Mutating a nanobody against CbiX

The target was the cobalamin biosynthesis protein CbiX from Eubacteriales: MKAILIIAHGSKVKETDLIMESYMNALKQRHPEVKFEKCYLQLMAPLLLDAVEKLYNEGVREIKAFPFFLFNGNHIKEDIPAELDSLKERFTDLKIEFLENIGFDEKLVDVICERVGL

The starting nanobody, numbered sequentially rather than by an antibody scheme, was: QVQLVESGGGLVQAGGSLRLSCAASGSDISTGATGWYRQAPGKQRELVATIAFSGSTIYADSVKGRFTISRDNAKNTVYLQMNSLKPEDTAVYYCRHRFYRGGRSYDYWGQGTQVTVSS

All structures and binding outcomes here were computed by a model, not measured.

The first candidate, F53G+I58T in the binder's CDR2, was expected to hurt binding. It trimmed two hydrophobic side chains, but neither it nor the starting template could be placed reliably on CbiX, so contacts offered no explanation.

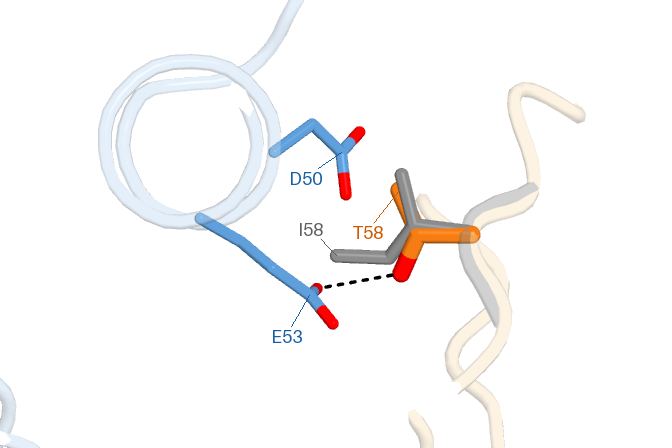
I58T near target D50 and E53, with the old binder overlaid on the new pose, the old side chain gray, the new one orange and target residues blue. Here and below, any dashes link polar atoms that lie close in one sampled model; a bond that most other predictions lack is treated as absent in the text.

With F53R+R98N, predicted binding was reduced. A positive charge appeared in CDR2 and another left CDR3, and the pose remained uncertain.

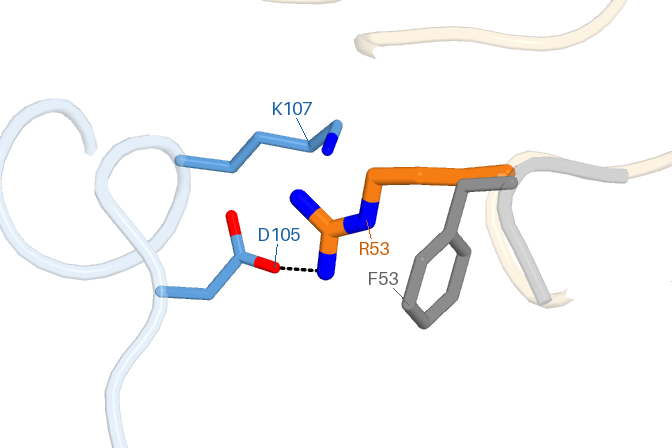
F53R near target D105 and K107, overlaid on the new pose.

F53M+Y59S was predicted to diminish binding. Two CDR2 aromatics gave way to a flexible methionine and a small serine, again without a dependable pose.

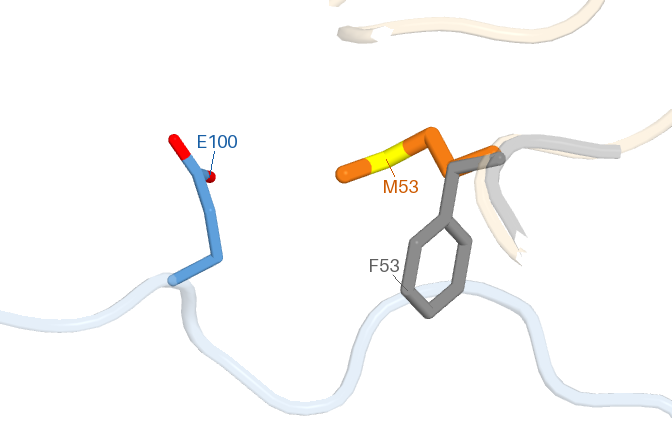
F53M near target E100, overlaid on the new pose.

G32E+T50V+S54Y made the nanobody less likely to bind, by the model. An acid in CDR1 and a more hydrophobic CDR2 left its placement unresolved.

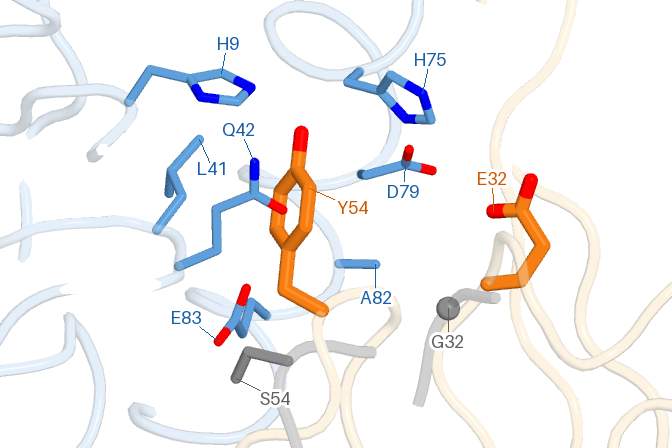
S54Y and G32E with target residues including L41, H75, D79 and E83.

I58V+Y100W was expected to hurt. It shortened a CDR2 side chain and enlarged a CDR3 ring, yielding no trustworthy contacts to interpret.

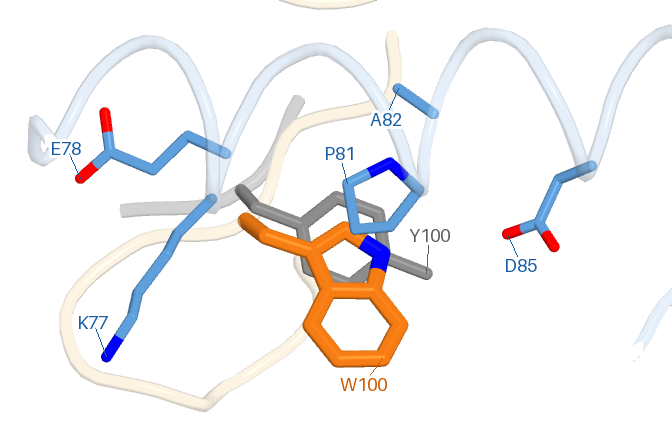
Y100W with target K77, E78, P81, A82 and D85.

A33V+R98L+D107S was predicted to boost binding and became the template. A defined pose emerged, with binder V33 in CDR1 resting against A82, E83 and S86 on a target helix. In CDR3, L98 grazed target A82, D85 and S86, while S107 made no lasting contact. Modest hydrophobic side chains plausibly suited the surface around the helix's small alanine and serine, though no single mutation could be credited.

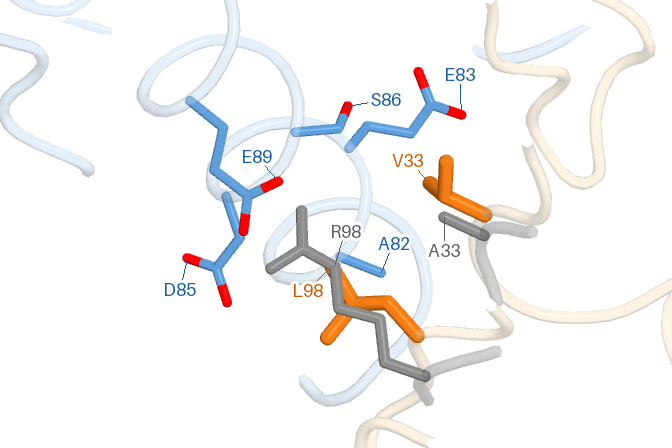
R98L and A33V with target A82, E83, D85, S86 and E89.

For F53Q+S56L, predicted binding was greatly reduced. In the template's CDR2, F53 lay against target H75, D79 and E83, and S56 against target L47 and L49. The candidate had no reliable pose, perhaps because glutamine could not replace the ring's broad packing surface, or because leucine crowded its neighbors.

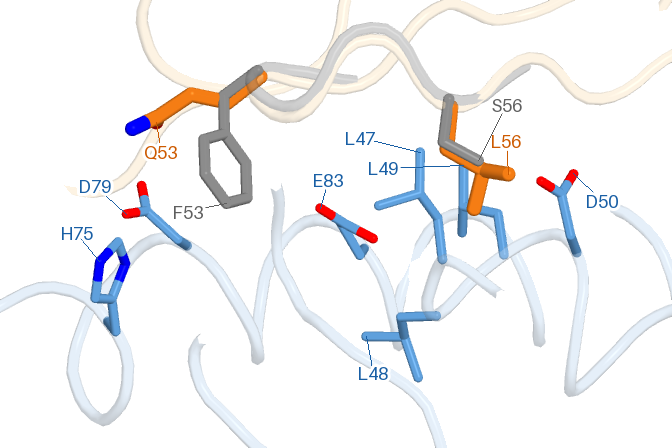
F53Q and S56L on the earlier pose, near target L47, L49, H75, D79 and E83.

A52F+I58H, both in CDR2, improved predicted binding and was carried forward. Binder A52 had touched only target E83, whereas F52 also reached L49, S86 and L87, probably filling a partly hydrophobic space. Binder H58 gave up isoleucine's contacts with target L49 and L87 but stayed against R90 and added a hydrogen bond to it.

Elsewhere, binder L98 settled more firmly against target D85 and S86. Binder Y37 lost its hydrogen bond to target E89, and binder L47 and S56 parted from target R90 and L47, respectively.

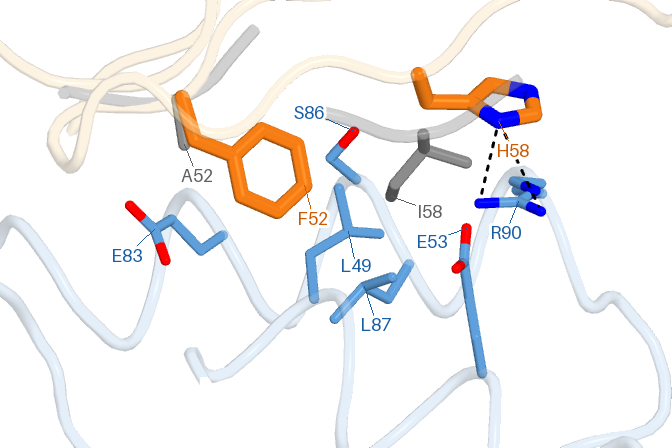
I58H and A52F with target residues including L49, E83, L87 and R90.

F52L+S56F+H58E was expected to hurt badly. It replaced the binder's ring beside target L49 and L87, its serine beside L49 and its histidine bonded to R90. Glutamate could in principle pair with that arginine, but no credible pose remained to show it.

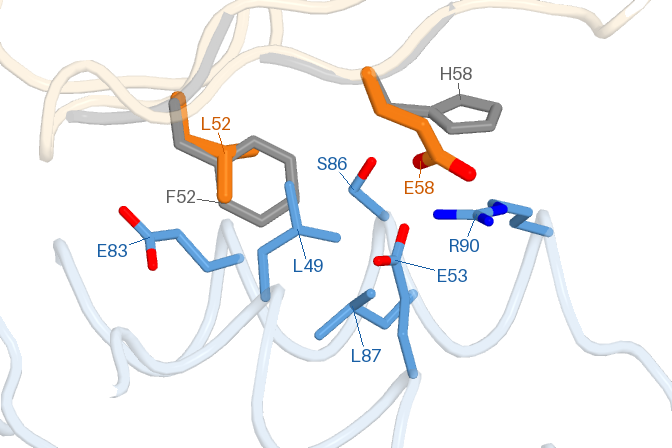
H58E and F52L on the earlier pose, near target L49, E53, L87 and R90.

R96K+L98V, in CDR3, made binding far less likely, by the model. Binder R96 had formed a salt bridge with target E89, and L98 had covered target D85 and S86. Both replacements were chemically similar but shorter, so lost reach may explain why the pose became uncertain.

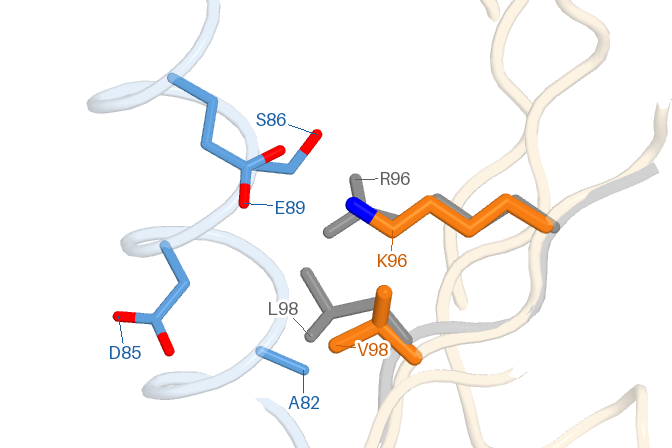
L98V and R96K on the earlier pose, near target A82, D85, S86 and E89.

F52L+Y100R was predicted to diminish binding sharply. Binder L52 retained only target E83, losing L49, S86 and L87. Binder R100 kept tyrosine's packing against target E78, P81 and A82, and traded its packing and hydrogen bond with D85 for a salt bridge. Binder V33 and S56 also lost contacts, although binder L47 regained target R90. The new charge pair apparently could not offset the thinner packing.

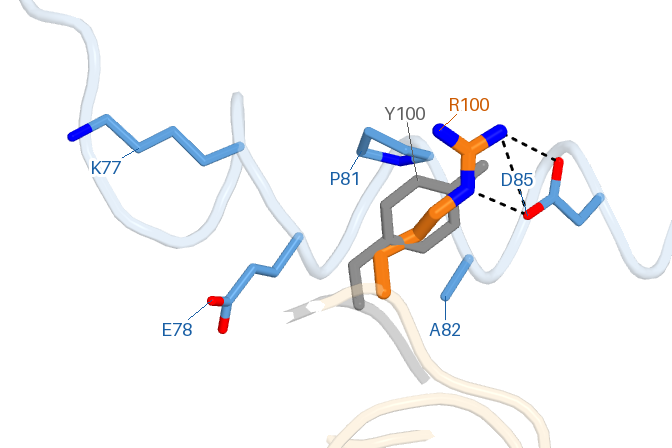
Y100R with target K77, E78, P81, A82 and D85.

With V33Q+T57M+L98A, predicted binding fell steeply, and the nanobody could no longer be placed. Binder T57 in CDR2 had only brushed target L49, so the likelier cause lay against the helix around target S86, where binder V33 became longer and polar and L98 shrank.

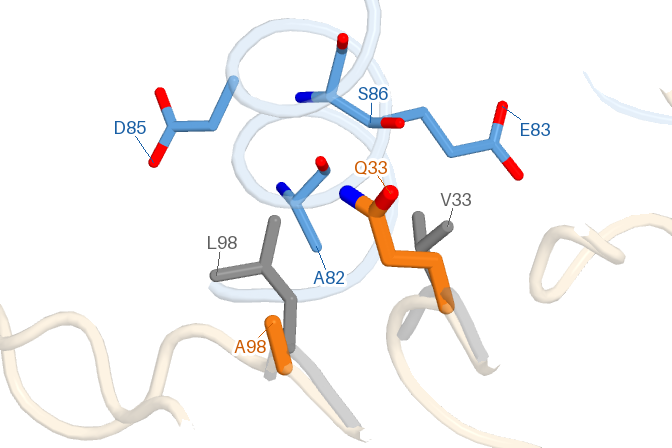
V33Q and L98A on the earlier pose, near target A82, E83, D85 and S86.

R96D+L98E was expected to hurt severely. Acids replaced the binder's partners for target E89 and D85, themselves acidic. Repulsion was a reasonable inference, though there was no firm pose to confirm it.

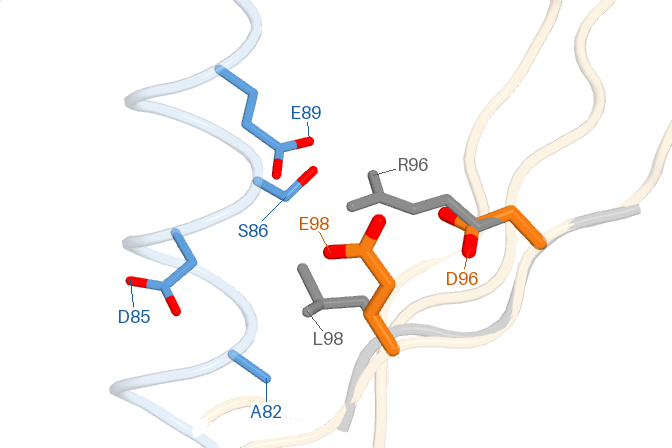
L98E and R96D on the earlier pose, near target A82, D85, S86 and E89.

H58D+R96K reduced predicted binding. Binder D58 exchanged histidine's hydrogen bond for a salt bridge with target R90 and touched L49, but sat near the like charge of target E53. Binder K96 still paired with target E89, and binder Y37 and L98 gained contacts, while R101 in CDR3 lost its salt bridge to target E78. That loss or the repulsion may have outweighed the gains. Since lysine could reach here, L98V looked the more suspect half of R96K+L98V.

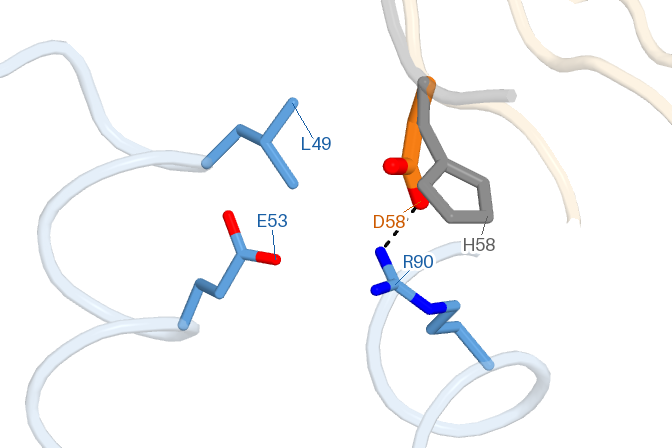
H58D with target L49, E53 and R90.

By the model, V33K+S54N was much less likely to bind. Binder V33 had fitted against target A82, E83 and S86, and binder S54 against target L47. The pose became unreliable, possibly because lysine was too long for that spot despite the nearby acids.

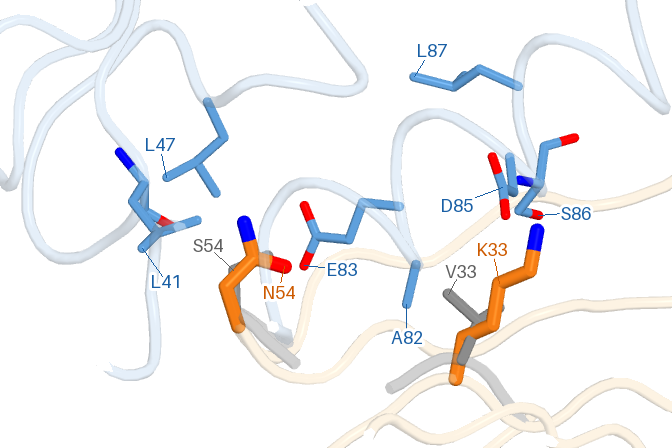
V33K and S54N on the earlier pose, near target L47, A82, E83 and S86.

G32A+V33F+L98T was predicted to diminish binding greatly, leaving no convincing pose. Binder G32 had only skimmed target D79 and A82. A ring at binder position 33 may have crowded the helix, while threonine at 98 offered less hydrophobic surface to target D85 and S86.

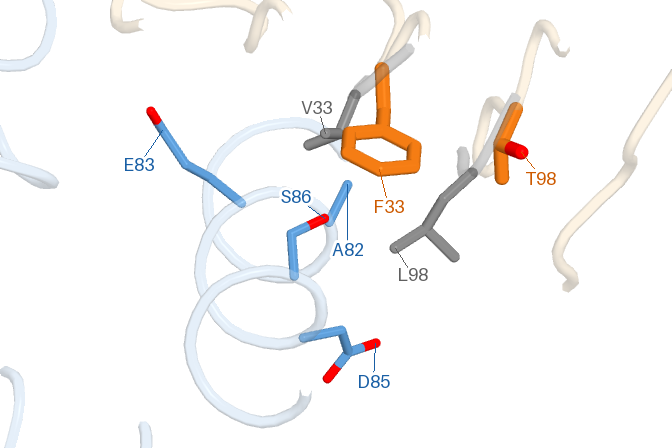
V33F and L98T with target A82, E83, D85 and S86.

F52Y+F99Y, adding a hydroxyl to each ring, was expected to hurt. Binder Y52 kept target L49, E83 and L87 but lost S86, while CDR3 residue 99 hardly met target A82 in either form. A polar tip may have suited the leucine-flanked site less well.

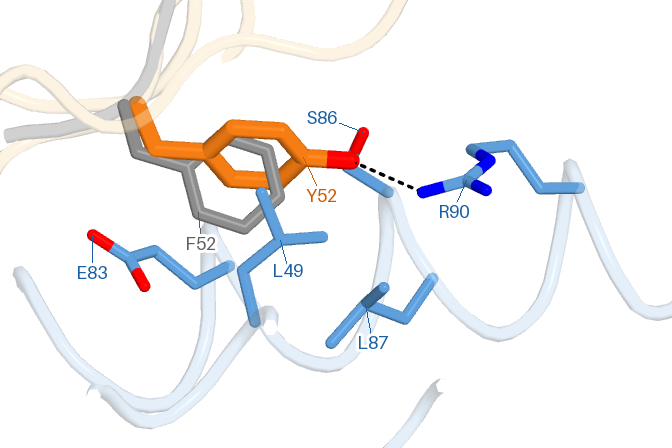
F52Y with target L49, E83, S86, L87 and R90.

For H58Y+L98V+R101Y, predicted binding was much reduced. The mutations replaced the binder's hydrogen-bond partner for target R90, shortened its leucine against the helix and removed the charge paired with target E78. Without a settled pose, their effects could not be separated.

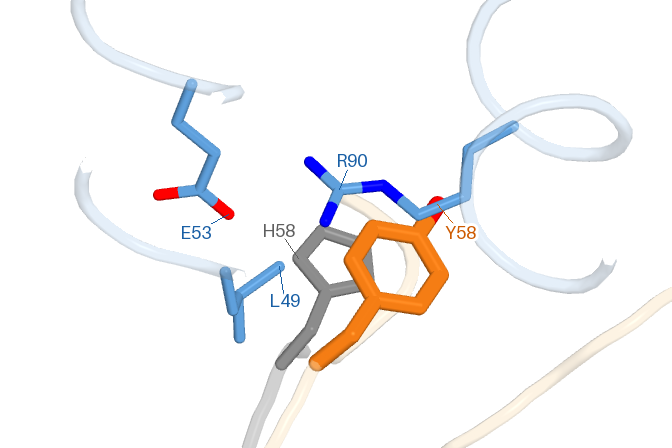
H58Y with target L49, E53 and R90.

S56D+Y100H was expected to help, and both mutations were kept. Binder D56 held on to target L49 and added target L47, despite approaching the acidic D50. The smaller H100 no longer packed against target D85 but preserved the hydrogen bond to it and the contacts with E78, P81 and A82. Binder V33 lost target A82. These mixed changes did not clearly explain the gain.

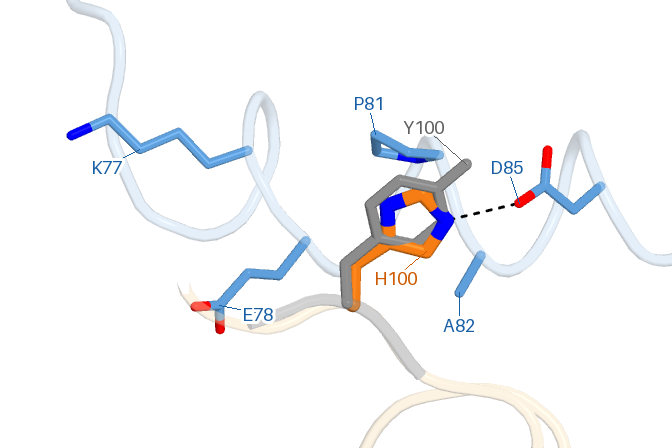
Y100H with target K77, E78, P81, A82 and D85.

The best design overall carried A33V+A52F+S56D+I58H+R98L+Y100H+D107S: QVQLVESGGGLVQAGGSLRLSCAASGSDISTGVTGWYRQAPGKQRELVATIFFSGDTHYADSVKGRFTISRDNAKNTVYLQMNSLKPEDTAVYYCRHLFHRGGRSYSYWGQGTQVTVSS

Its predicted binding was far better than that of the starting nanobody, and its interface was modelled with moderate confidence.

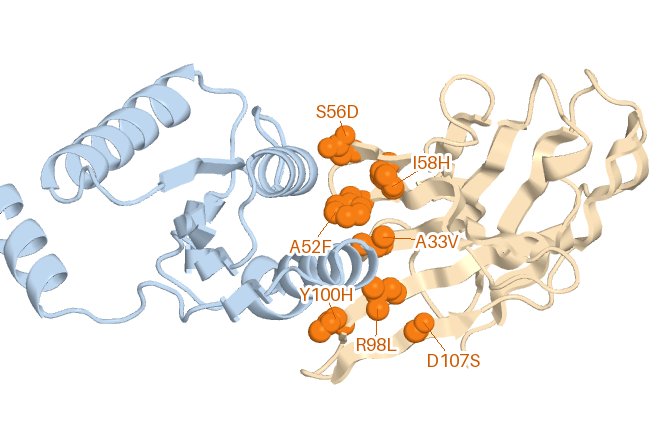
The final complex, with CbiX pale blue, the nanobody pale orange and side chains that differ from the start as orange spheres.

The predictions favored hydrophobic packing against the target helix around E83 and S86, with polar partners around it. On the binder, that meant a compact valine at 33, a leucine at 98 and a phenylalanine at 52 reaching target L49 and L87. Binder F53 supplied another ring against target L41, Q42, H75 and D79, plus a backbone hydrogen bond to E83, while binder S54 and D56 met target L47. Histidines at binder 58 and 100 hydrogen-bonded to target R90 and D85, and arginines at binder 96 and 101 paired with target E89 and E78.

Because every candidate combined mutations, these preferences remained inferences. The predictions argued against long or bulky residues at binder 33, shorter or polar ones at 98, replacing either phenylalanine at 52 and 53, and giving up the positive charges at 96 and 101. They also disfavored new salt bridges that came with lost packing or the loss of an existing charge pair.